# Mutating a minibinder against an Achromobacter cupin

The target, a cupin domain-containing protein from Achromobacter: MKLIQDSDEVETSMQGIAHRTIASHRDGLTGLSVWHQKIAVGMATPDHWHECSEVIVCEQGRGRVESDEGSLRFSAGMSVAIPGCVVHQIFNDGQDTLVIRGILAASPVEVFHPDGEPLPLPWIS

The starting binder, 85 residues long: MKKIAKVAKKVMDGEKDPEEIRVADPEEYEEIGPEPIEVELDGEKFVVSRKGDAIRVYDVEEKMSLTFLENEELFEKALEALAER

Backbone model:
């Protein structure tokens, strides 16, 4: 077992996303990873998909998930369940930093562009 | 990063200078998004795709992209966030 402390420490950044991997296979997990991300106002994730399902827990701020299945708005205290292989993109169209915690049912997580080309992540997953 | 934002602003403002803005090959830039356009800024090539209220700008040389929202207030806040980094 490992005790893992949350922090404001940023491991890496991609497209205006400040990212930290909280837990993954590097901690002895299989089939599970937890990500912590901060998205600045007016910024968004890449449009992407992965085979594993994901739960996005909103800890601060508000945002929007756009997908092939439609658009969902969310704010602090809400969670978004994203089935595997659903193309999605997360936008911060709110007024403050969007702070989210992603729980993904794989480790490592392979991420793809909408057309199926691999999207290399600059972080351990 | 500053050039990506300037390119986004040119597209948001509806600039159409054919020396700087051209239709891009959609098959070549399929992963960037629908209806891509090429934008040249200071001799550097960018590819822009719009979907809904989102503008994605890809820097061909640096192989990186950013997505902005087509809202002046949100765009300015995105610029402020980028300048702090």
């Amino acid at each position: 077992m490992k005790l893992i402390q949350d922090s404001d420490e940023v491991e890496t950044s991609m497209q205006g996303i400040a990212h930290r991997t909280i837990a993954s296979h590097r901690d002895g997990l299989t089939g599970l990873s937890v990500w912590h991300q901060k998205i600045a106002v007016g910024m968004a994730t890449p449009d992407h998909w992965h085979e594993c399902s994901e739960v996005i827990v909103c800890e601060q701020g508000r945002g929007r998930v756009e997908s092939d299945e439609g658009s969902l708005r969310f704010s602090a205290g809400m969670s978004v369940a994203i089935p595997g292989c659903v193309v999605h993109q997360i936008f911060n169209d709110g007024q403050d930093t969007l702070v989210i915690r992603g729980i993904l049912a794989a480790s490592p997580v392979e991420v793809f562009h909408p057309d199926g080309e691999p999207l290399p992540l600059p972080w351990i997953s | 990063m500053k050039k990506i934002a300037k390119v986004a602003k040119k597209v948001m403002d509806g600039e159409k200078d054919p020396e700087e803005i051209r239709v891009a090959d959609p098959e070549e830039y399929e992963e960037i998004g629908p209806e891509p356009i090429e934008v040249e800024l200071d001799g550097e090539k960018f590819v822009v795709s719009r979907k809904g209220d989102a503008i994605r700008v890809y820097d061909v040389e640096e192989k990186m992209s950013l997505t902005f929202l087509e809202n002046e207030e949100l765009f300015e806040k995105a610029l402020e966030a980028l300048a702090e980094r």

The site combines the target's loops around Q15, V41 to D47, D93 and H113 with strand residues such as R64 and F91. The binder lays its fifth strand, including S65 to L69, along the target's Q15 and G42 to A44. Its third helix lies against V41 to M43 and D93, and its second helix sits near H113 and D115.

All structures and binding effects here are computed rather than measured, and may be mistaken.

## Around the target's R64 and F91

Weaker or stronger: the binder with D53->N/A54->T/L69->A? Weaker, by prediction, and with no reliable pose. In the starting binder, D53 forms a salt bridge with the target's R64, A54 rests on F91, and L69 packs against G42, F91 and D93. Asparagine removes a charge, threonine adds a branch and alanine removes most of a hydrophobic side chain. Any of these could be responsible.

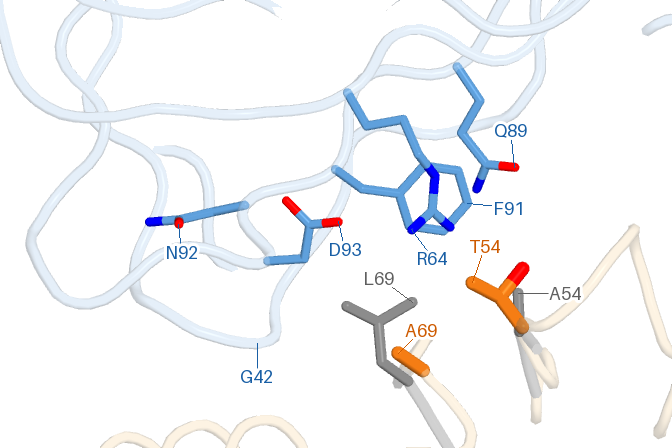
L69->A and A54->T overlaid on the earlier pose near the target's G42, F91 and D93, with old side chains gray, new ones orange and target residues blue. Dashes in these pictures mark polar contacts in a single prediction; only those that persist from model to model count as bonds in the text.

Does the V23->E/D53->N/R85->K variant lose affinity for the target? Yes, predicted affinity falls, and the pose is again uncertain. The binder's V23, in the first strand, has no steady target contact, and its terminal R85 only grazes the target's A18. Losing the charge at 53 is one possible cause, but glutamate might also unsettle the binder's own strand.

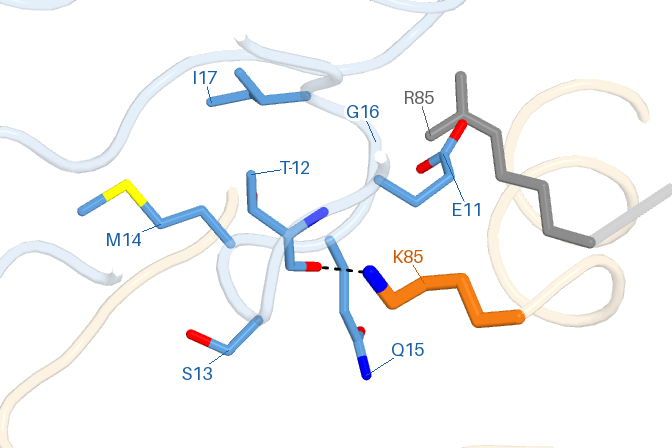
R85->K beside the target's E11 to I17.

What happens to binding in the E31->A/L82->F/R85->N variant? It is predicted to stay about the same. Alanine gives up the binder's contact with H113, but also removes a negative charge near the target's D115. In the third helix, F82 packs on Q15 and M43 where leucine only brushed M43, while N85 grazes E11. The binder's K2, M64 and S65 also gain contacts around S13 and Q15. Gains and losses may cancel, and the starting binder remains the best design so far.

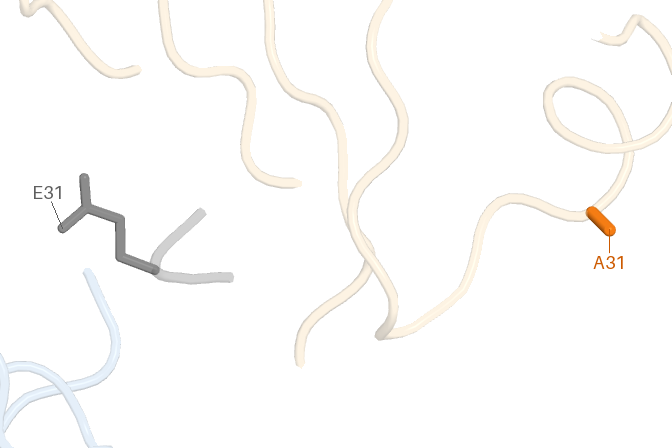
E31->A with the old binder overlaid on the new pose and no target residue near enough to draw.

Suppose we introduce D53->W/F68->T/R85->F: what happens to binding? Predicted binding decreases, and no dependable pose emerges. Tryptophan puts a bulky ring in place of R64's salt-bridge partner, and threonine removes the ring that the binder's F68 lays on the target's M43. Either seems likelier to matter than the peripheral mutation at 85.

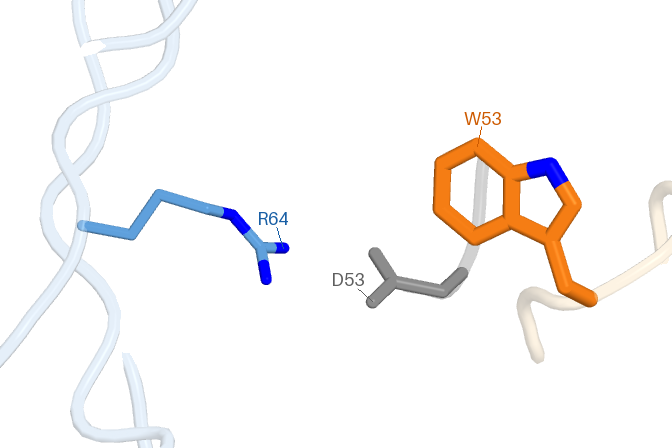
D53->W overlaid on the earlier pose beside the target's R64.

Weaker or stronger: the binder with E30->R/E31->Y/D53->P? Neither, according to the prediction, so the starting binder stays. The second helix sheds its negative charges near the target's D115, but neither replacement makes a steady contact. P53 trades the R64 salt bridge for packing on F91, and the binder's K2, M64 and S65 again gain contacts around S13 and Q15. The bridge thus looks dispensable in this combination, so its loss is an incomplete explanation for the earlier steps.

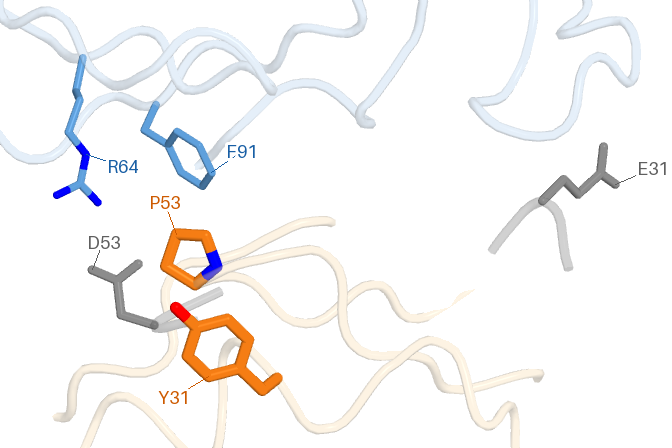
E31->Y and D53->P with the target's R64 and F91, the old binder overlaid on the new pose.

## The target's V41 to M43 loop and D93

Does the L69->W/R85->Y variant lose affinity for the target? Yes, it is expected to, and the model cannot place it confidently. The binder's R85 hardly touches the target, whereas L69 fits against G42, F91 and D93. Tryptophan is hydrophobic too, but may be too large for that space.

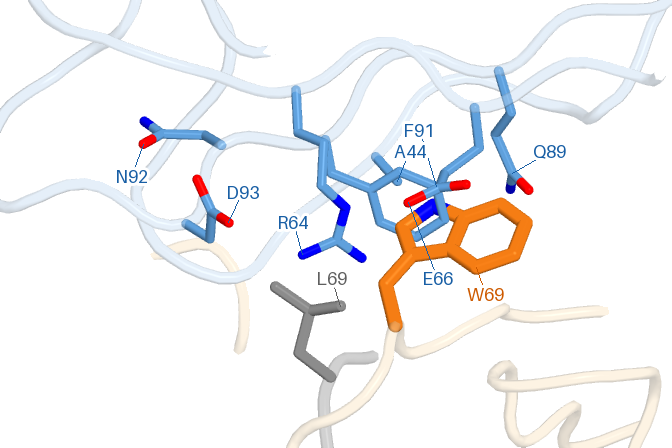
L69->W overlaid on the earlier pose near the target's R64, F91 and D93.

What happens to binding in the R56->Q/S65->T/A78->L variant? Predicted binding goes down, with no trustworthy pose. The binder's R56 only skims Q15 and H113, while S65 hydrogen-bonds to Q15. A78 lies close enough to the target for a backbone hydrogen bond with V41 and packing on G42 and M43. Leucine could force those surfaces apart, although this step does not isolate it.

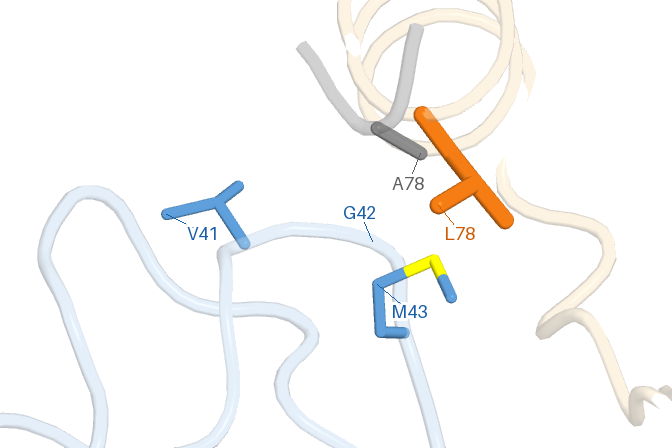
A78->L overlaid on the earlier pose against the target's V41, G42 and M43.

Now introduce L74->Y/A78->F: what happens to binding? It decreases in the prediction, and the pose is unresolved. Both mutations put rings on the binder's third helix, where L74 meets the target's D93 and A78 meets V41 to M43. Together with the previous step, this suggests there is little spare room at 78.

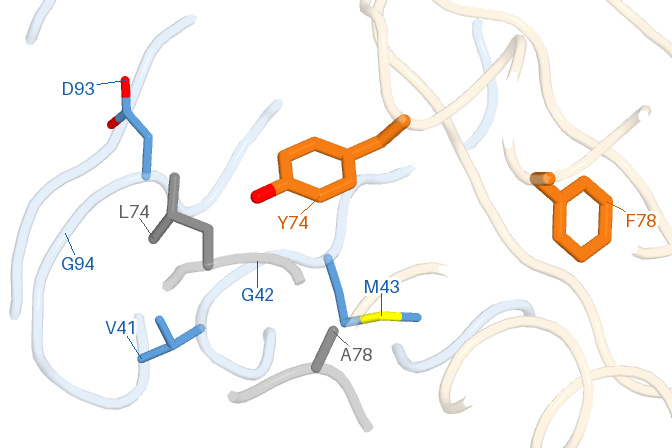
L74->Y and A78->F overlaid on the earlier pose near the target's V41 to M43 and D93.

Weaker or stronger: the binder with E31->F/L69->I? Much stronger, by prediction. F31 keeps the packing on the target's H113, adds a hydrogen bond to it from the binder's backbone, and removes the like charge near D115. I69 keeps leucine's packing partners and gains a backbone hydrogen bond with G42, while the binder's K77 now hydrogen-bonds to Q95. Isoleucine branches next to the backbone and favors strands, which may help it sit here. The mutations share the credit, and both enter the best design so far.

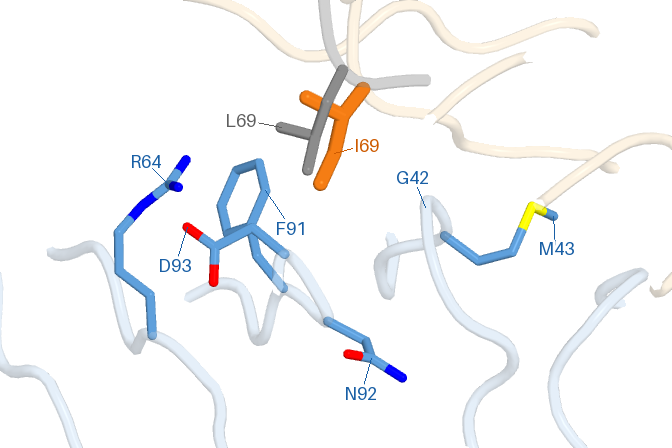
L69->I among the target's G42, M43, F91 and D93.

Does the I69->L/L82->M variant lose affinity for the target? Yes, the predicted loss is large. Yet L69 retains the backbone bond to the target's G42 and the same packing partners, and M82 packs on Q15 just as leucine does. The contacts do not explain the drop. Side-chain shape at 69 may matter, but methionine's flexibility could also contribute.

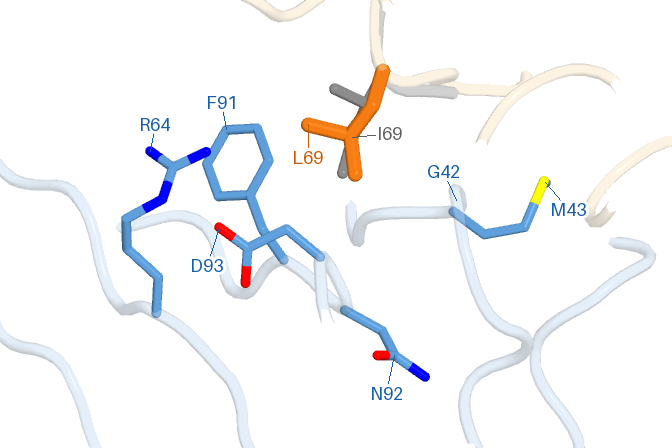
I69->L among the target's G42, M43, F91 and D93.

## The target's H113 loop, Q15 and A44 to D47

What happens to binding in the Y29->K/E30->K/L66->A variant? It is predicted to go up. In the second helix, K29 brushes the target's H113, and K30 hydrogen-bonds to it through the binder's backbone. Lysines plausibly suit a loop carrying the acidic D115 and E117. The binder's F31 shifts from H113 to P120, K51 gains packing on D47, and I69 gains M43. A66 keeps only a light touch on Q15 and M43, so leucine's bulk there appears unnecessary. All three mutations carry forward.

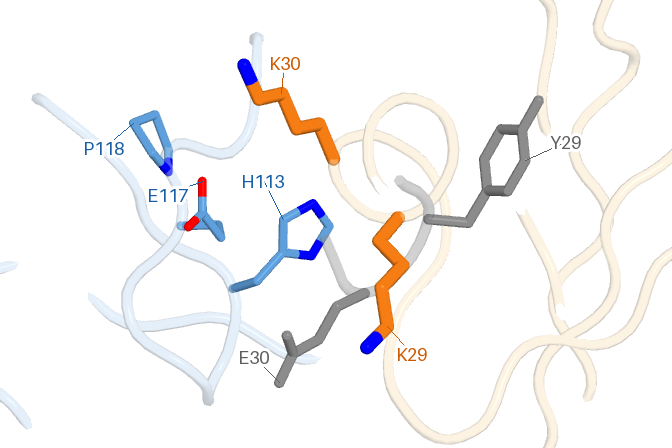
E30->K and Y29->K near the target's H113, E117 and P118, the old binder overlaid on the new pose.

If we introduce K29->R/T67->M, what happens to binding? Predicted binding decreases sharply. R29 loses lysine's faint contact with H113. On the fifth strand, T67 packs on the target's A44 and T45 and shares a backbone hydrogen bond with A44. Methionine still touches A44 and reaches the target's E66, Q89 and F91, but that bond disappears. So do the binder's K51 salt bridge to D47 and its R56 packing on P46. The longer side chain may displace the strand, gaining neighbors at the expense of backbone pairing.

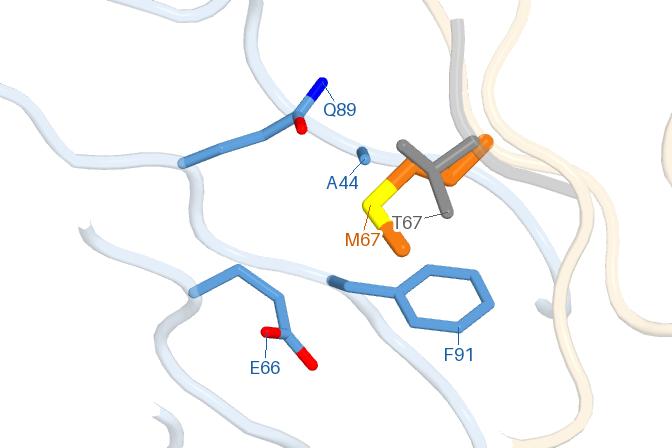
T67->M with the target's A44, E66, Q89 and F91, the old binder overlaid on the new pose.

Weaker or stronger: the binder with K30->Q/K63->P/M64->F? Far weaker in the prediction, with no convincing pose. Glutamine removes a positive charge from the residue bonded to the target's H113. On the fifth strand, the binder's K63 grazes S13 and M64 packs on Q15. Proline lacks a backbone NH and may distort that strand, while phenylalanine may crowd Q15, but these effects cannot be separated.

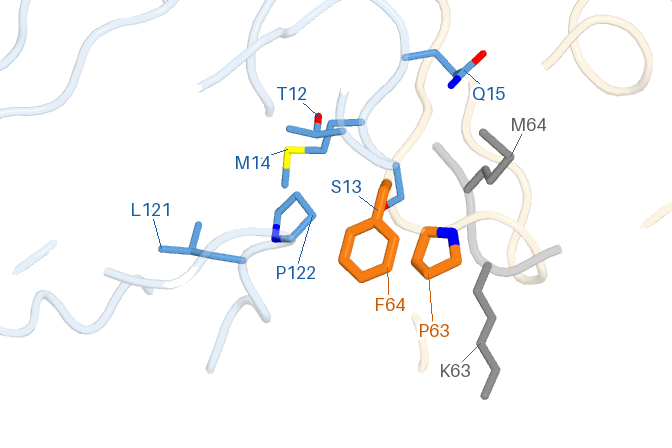
M64->F and K63->P overlaid on the earlier pose near the target's T12 to Q15.

Does the E35->N/S49->R/R56->L variant lose affinity for the target? No, it is predicted to gain affinity. On the third strand, R49 forms a salt bridge with the target's D47, where serine makes no steady contact. L56 keeps arginine's packing on P46, whose nonpolar ring suits leucine. The binder's K51 loses its packing on D47, A66 settles onto Q15, and position 35 stays out of contact. The new bridge is a plausible source of the gain, and all three mutations join the best design so far.

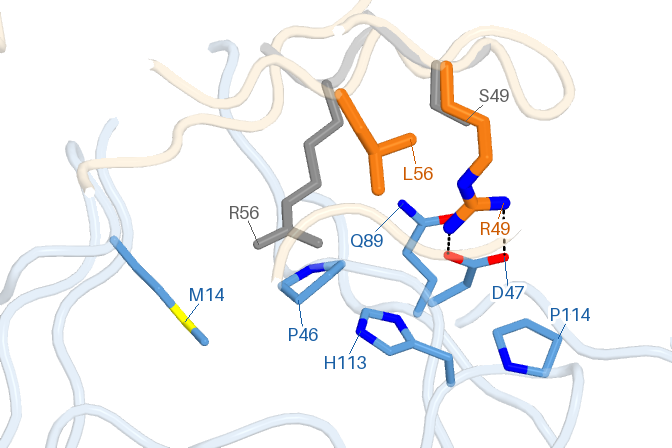
R56->L and S49->R near the target's P46, D47 and H113.

## The target's M43 and the rim of the site

What happens to binding in the A66->L/I69->L variant? Predicted binding goes down steeply. Restoring leucine at 66 adds packing on the target's M43, but the binder's L69 and F68 both lose their contact with that residue. The backbone bond from 69 to G42 also goes, as does the bond from the binder's K2 to Q15. Both returns to L69 bring large predicted losses, which points to isoleucine, though neither tests it alone.

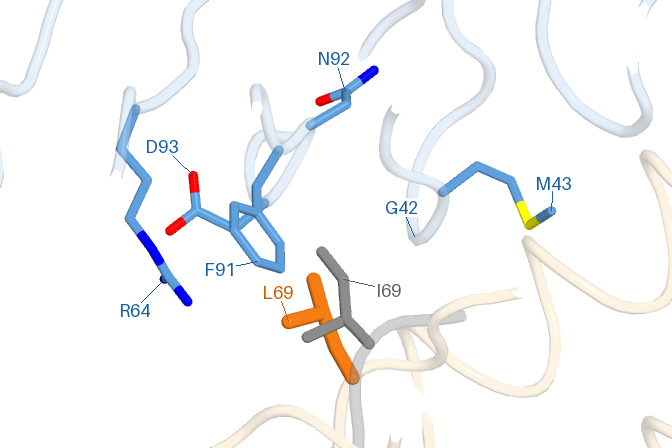
I69->L beside the target's G42, M43, F91 and D93.

Say we introduce K2->R/F68->D/I69->V: what happens to binding? It is expected to decrease greatly, and no reliable pose is found. Arginine might preserve the hydrogen bond from the binder's K2 to the target's Q15. Aspartate, however, replaces the ring against hydrophobic M43 with a charge, and valine shortens the side chain facing F91. Valine also favors strands, so that preference is not enough to protect this combination.

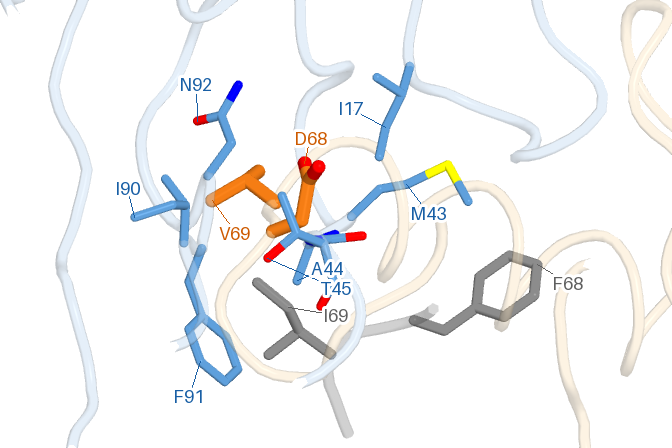
I69->V and F68->D overlaid on the earlier pose near the target's M43, A44 and F91.

Weaker or stronger: the binder with K29->F/L56->V/L74->Y? Weaker, as modelled. F29 loses lysine's light contacts with the target's H113, D115 and E117, and the shorter V56 no longer reaches P46. Y74 keeps G42 and D93, adds V41 and hydrogen-bonds to D93's backbone. The binder's K30 gains a salt bridge to E117, the H113 bond passes from K30 to F31, and both leave P120. Tyrosine evidently can fit at 74, so the cost may lie at 29 or 56.

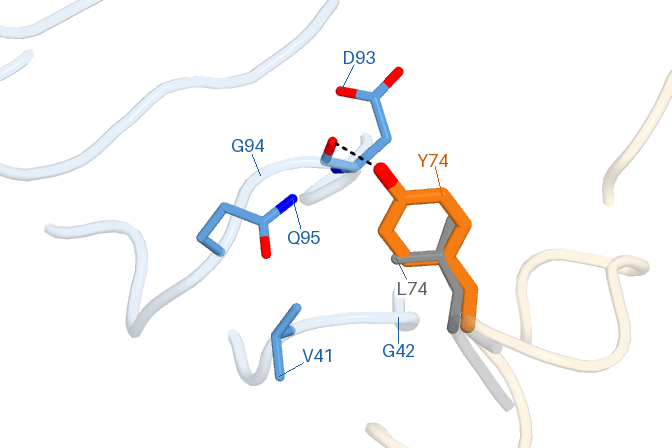
L74->Y beside the target's V41, G42 and D93 to Q95.

Does the K16->L/V47->L variant lose affinity for the target? No, predicted affinity rises, and both mutations are kept. Neither binder position, in a loop and the third strand respectively, makes steady target contact before or after. Elsewhere, the binder's P34 gains packing on the target's P114, while K30 and F31 leave P120. These contacts do not clearly explain the gain, which might come from packing within the binder.

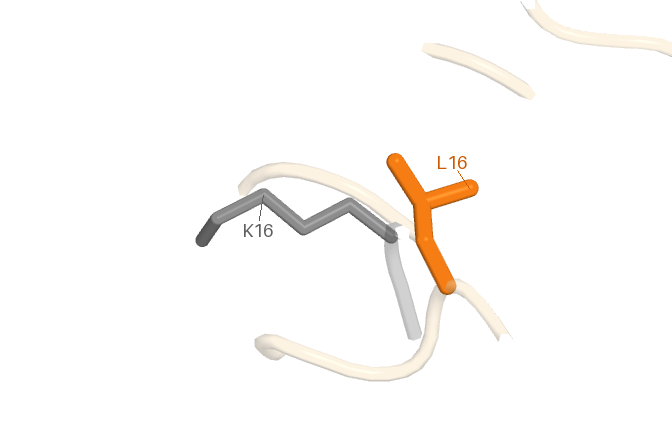
K16->L, with no target residue near enough to draw.

## What the target asks of a binder

That step gives the best design overall, with a confidently modelled interface and much stronger predicted binding than the start. It carries K16->L/Y29->K/E30->K/E31->F/E35->N/V47->L/S49->R/R56->L/L66->A/L69->I.

Its sequence is: MKKIAKVAKKVMDGELDPEEIRVADPEEKKFIGPNPIEVELDGEKFLVRRKGDAILVYDVEEKMSATFIENEELFEKALEALAER

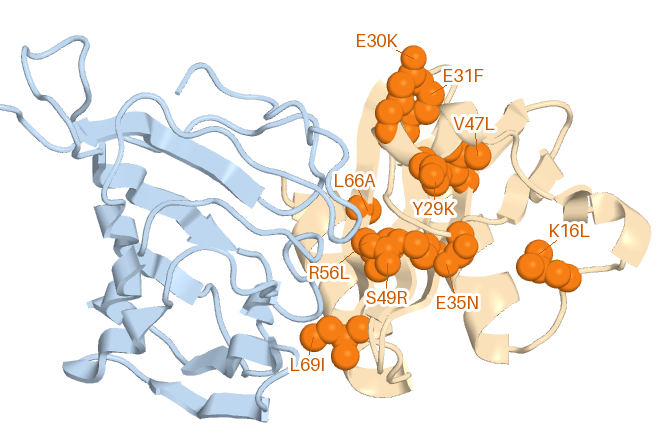
The final complex, with the target pale blue, the binder pale orange and side chains that differ from the start as orange spheres.

Since every step combines mutations, the preferences at single positions are inferences. The predictions favor a fifth strand that pairs with the target's backbone, through S65 to S13 and Q15, T67 to A44, and I69 to G42. Along it they favor a compact threonine at 67, a hydrophobic ring at 68 against M43, and isoleucine at 69 against F91 and D93. Alanine suffices at 66.

Around that strand, they favor small residues at binder positions 54 and 78, leucine at 56 against the target's P46, and leucines at 74 and 82 along the G42 and M43 loop. Positive side chains at 49 and 51 suit the target's D47, and lysines at 29 and 30, with an uncharged residue at 31, suit the acidic loop beyond H113. D53 pairs with the target's R64, though proline is tolerated there in one combination.

The predictions argue against bulk at binder position 78, a long side chain at 67, proline at 63, a small polar or charged residue at 68, and any of the tested substitutes for isoleucine at 69. They also disfavor extra side-chain contacts that come at the cost of backbone pairing with the target's G42 and A44.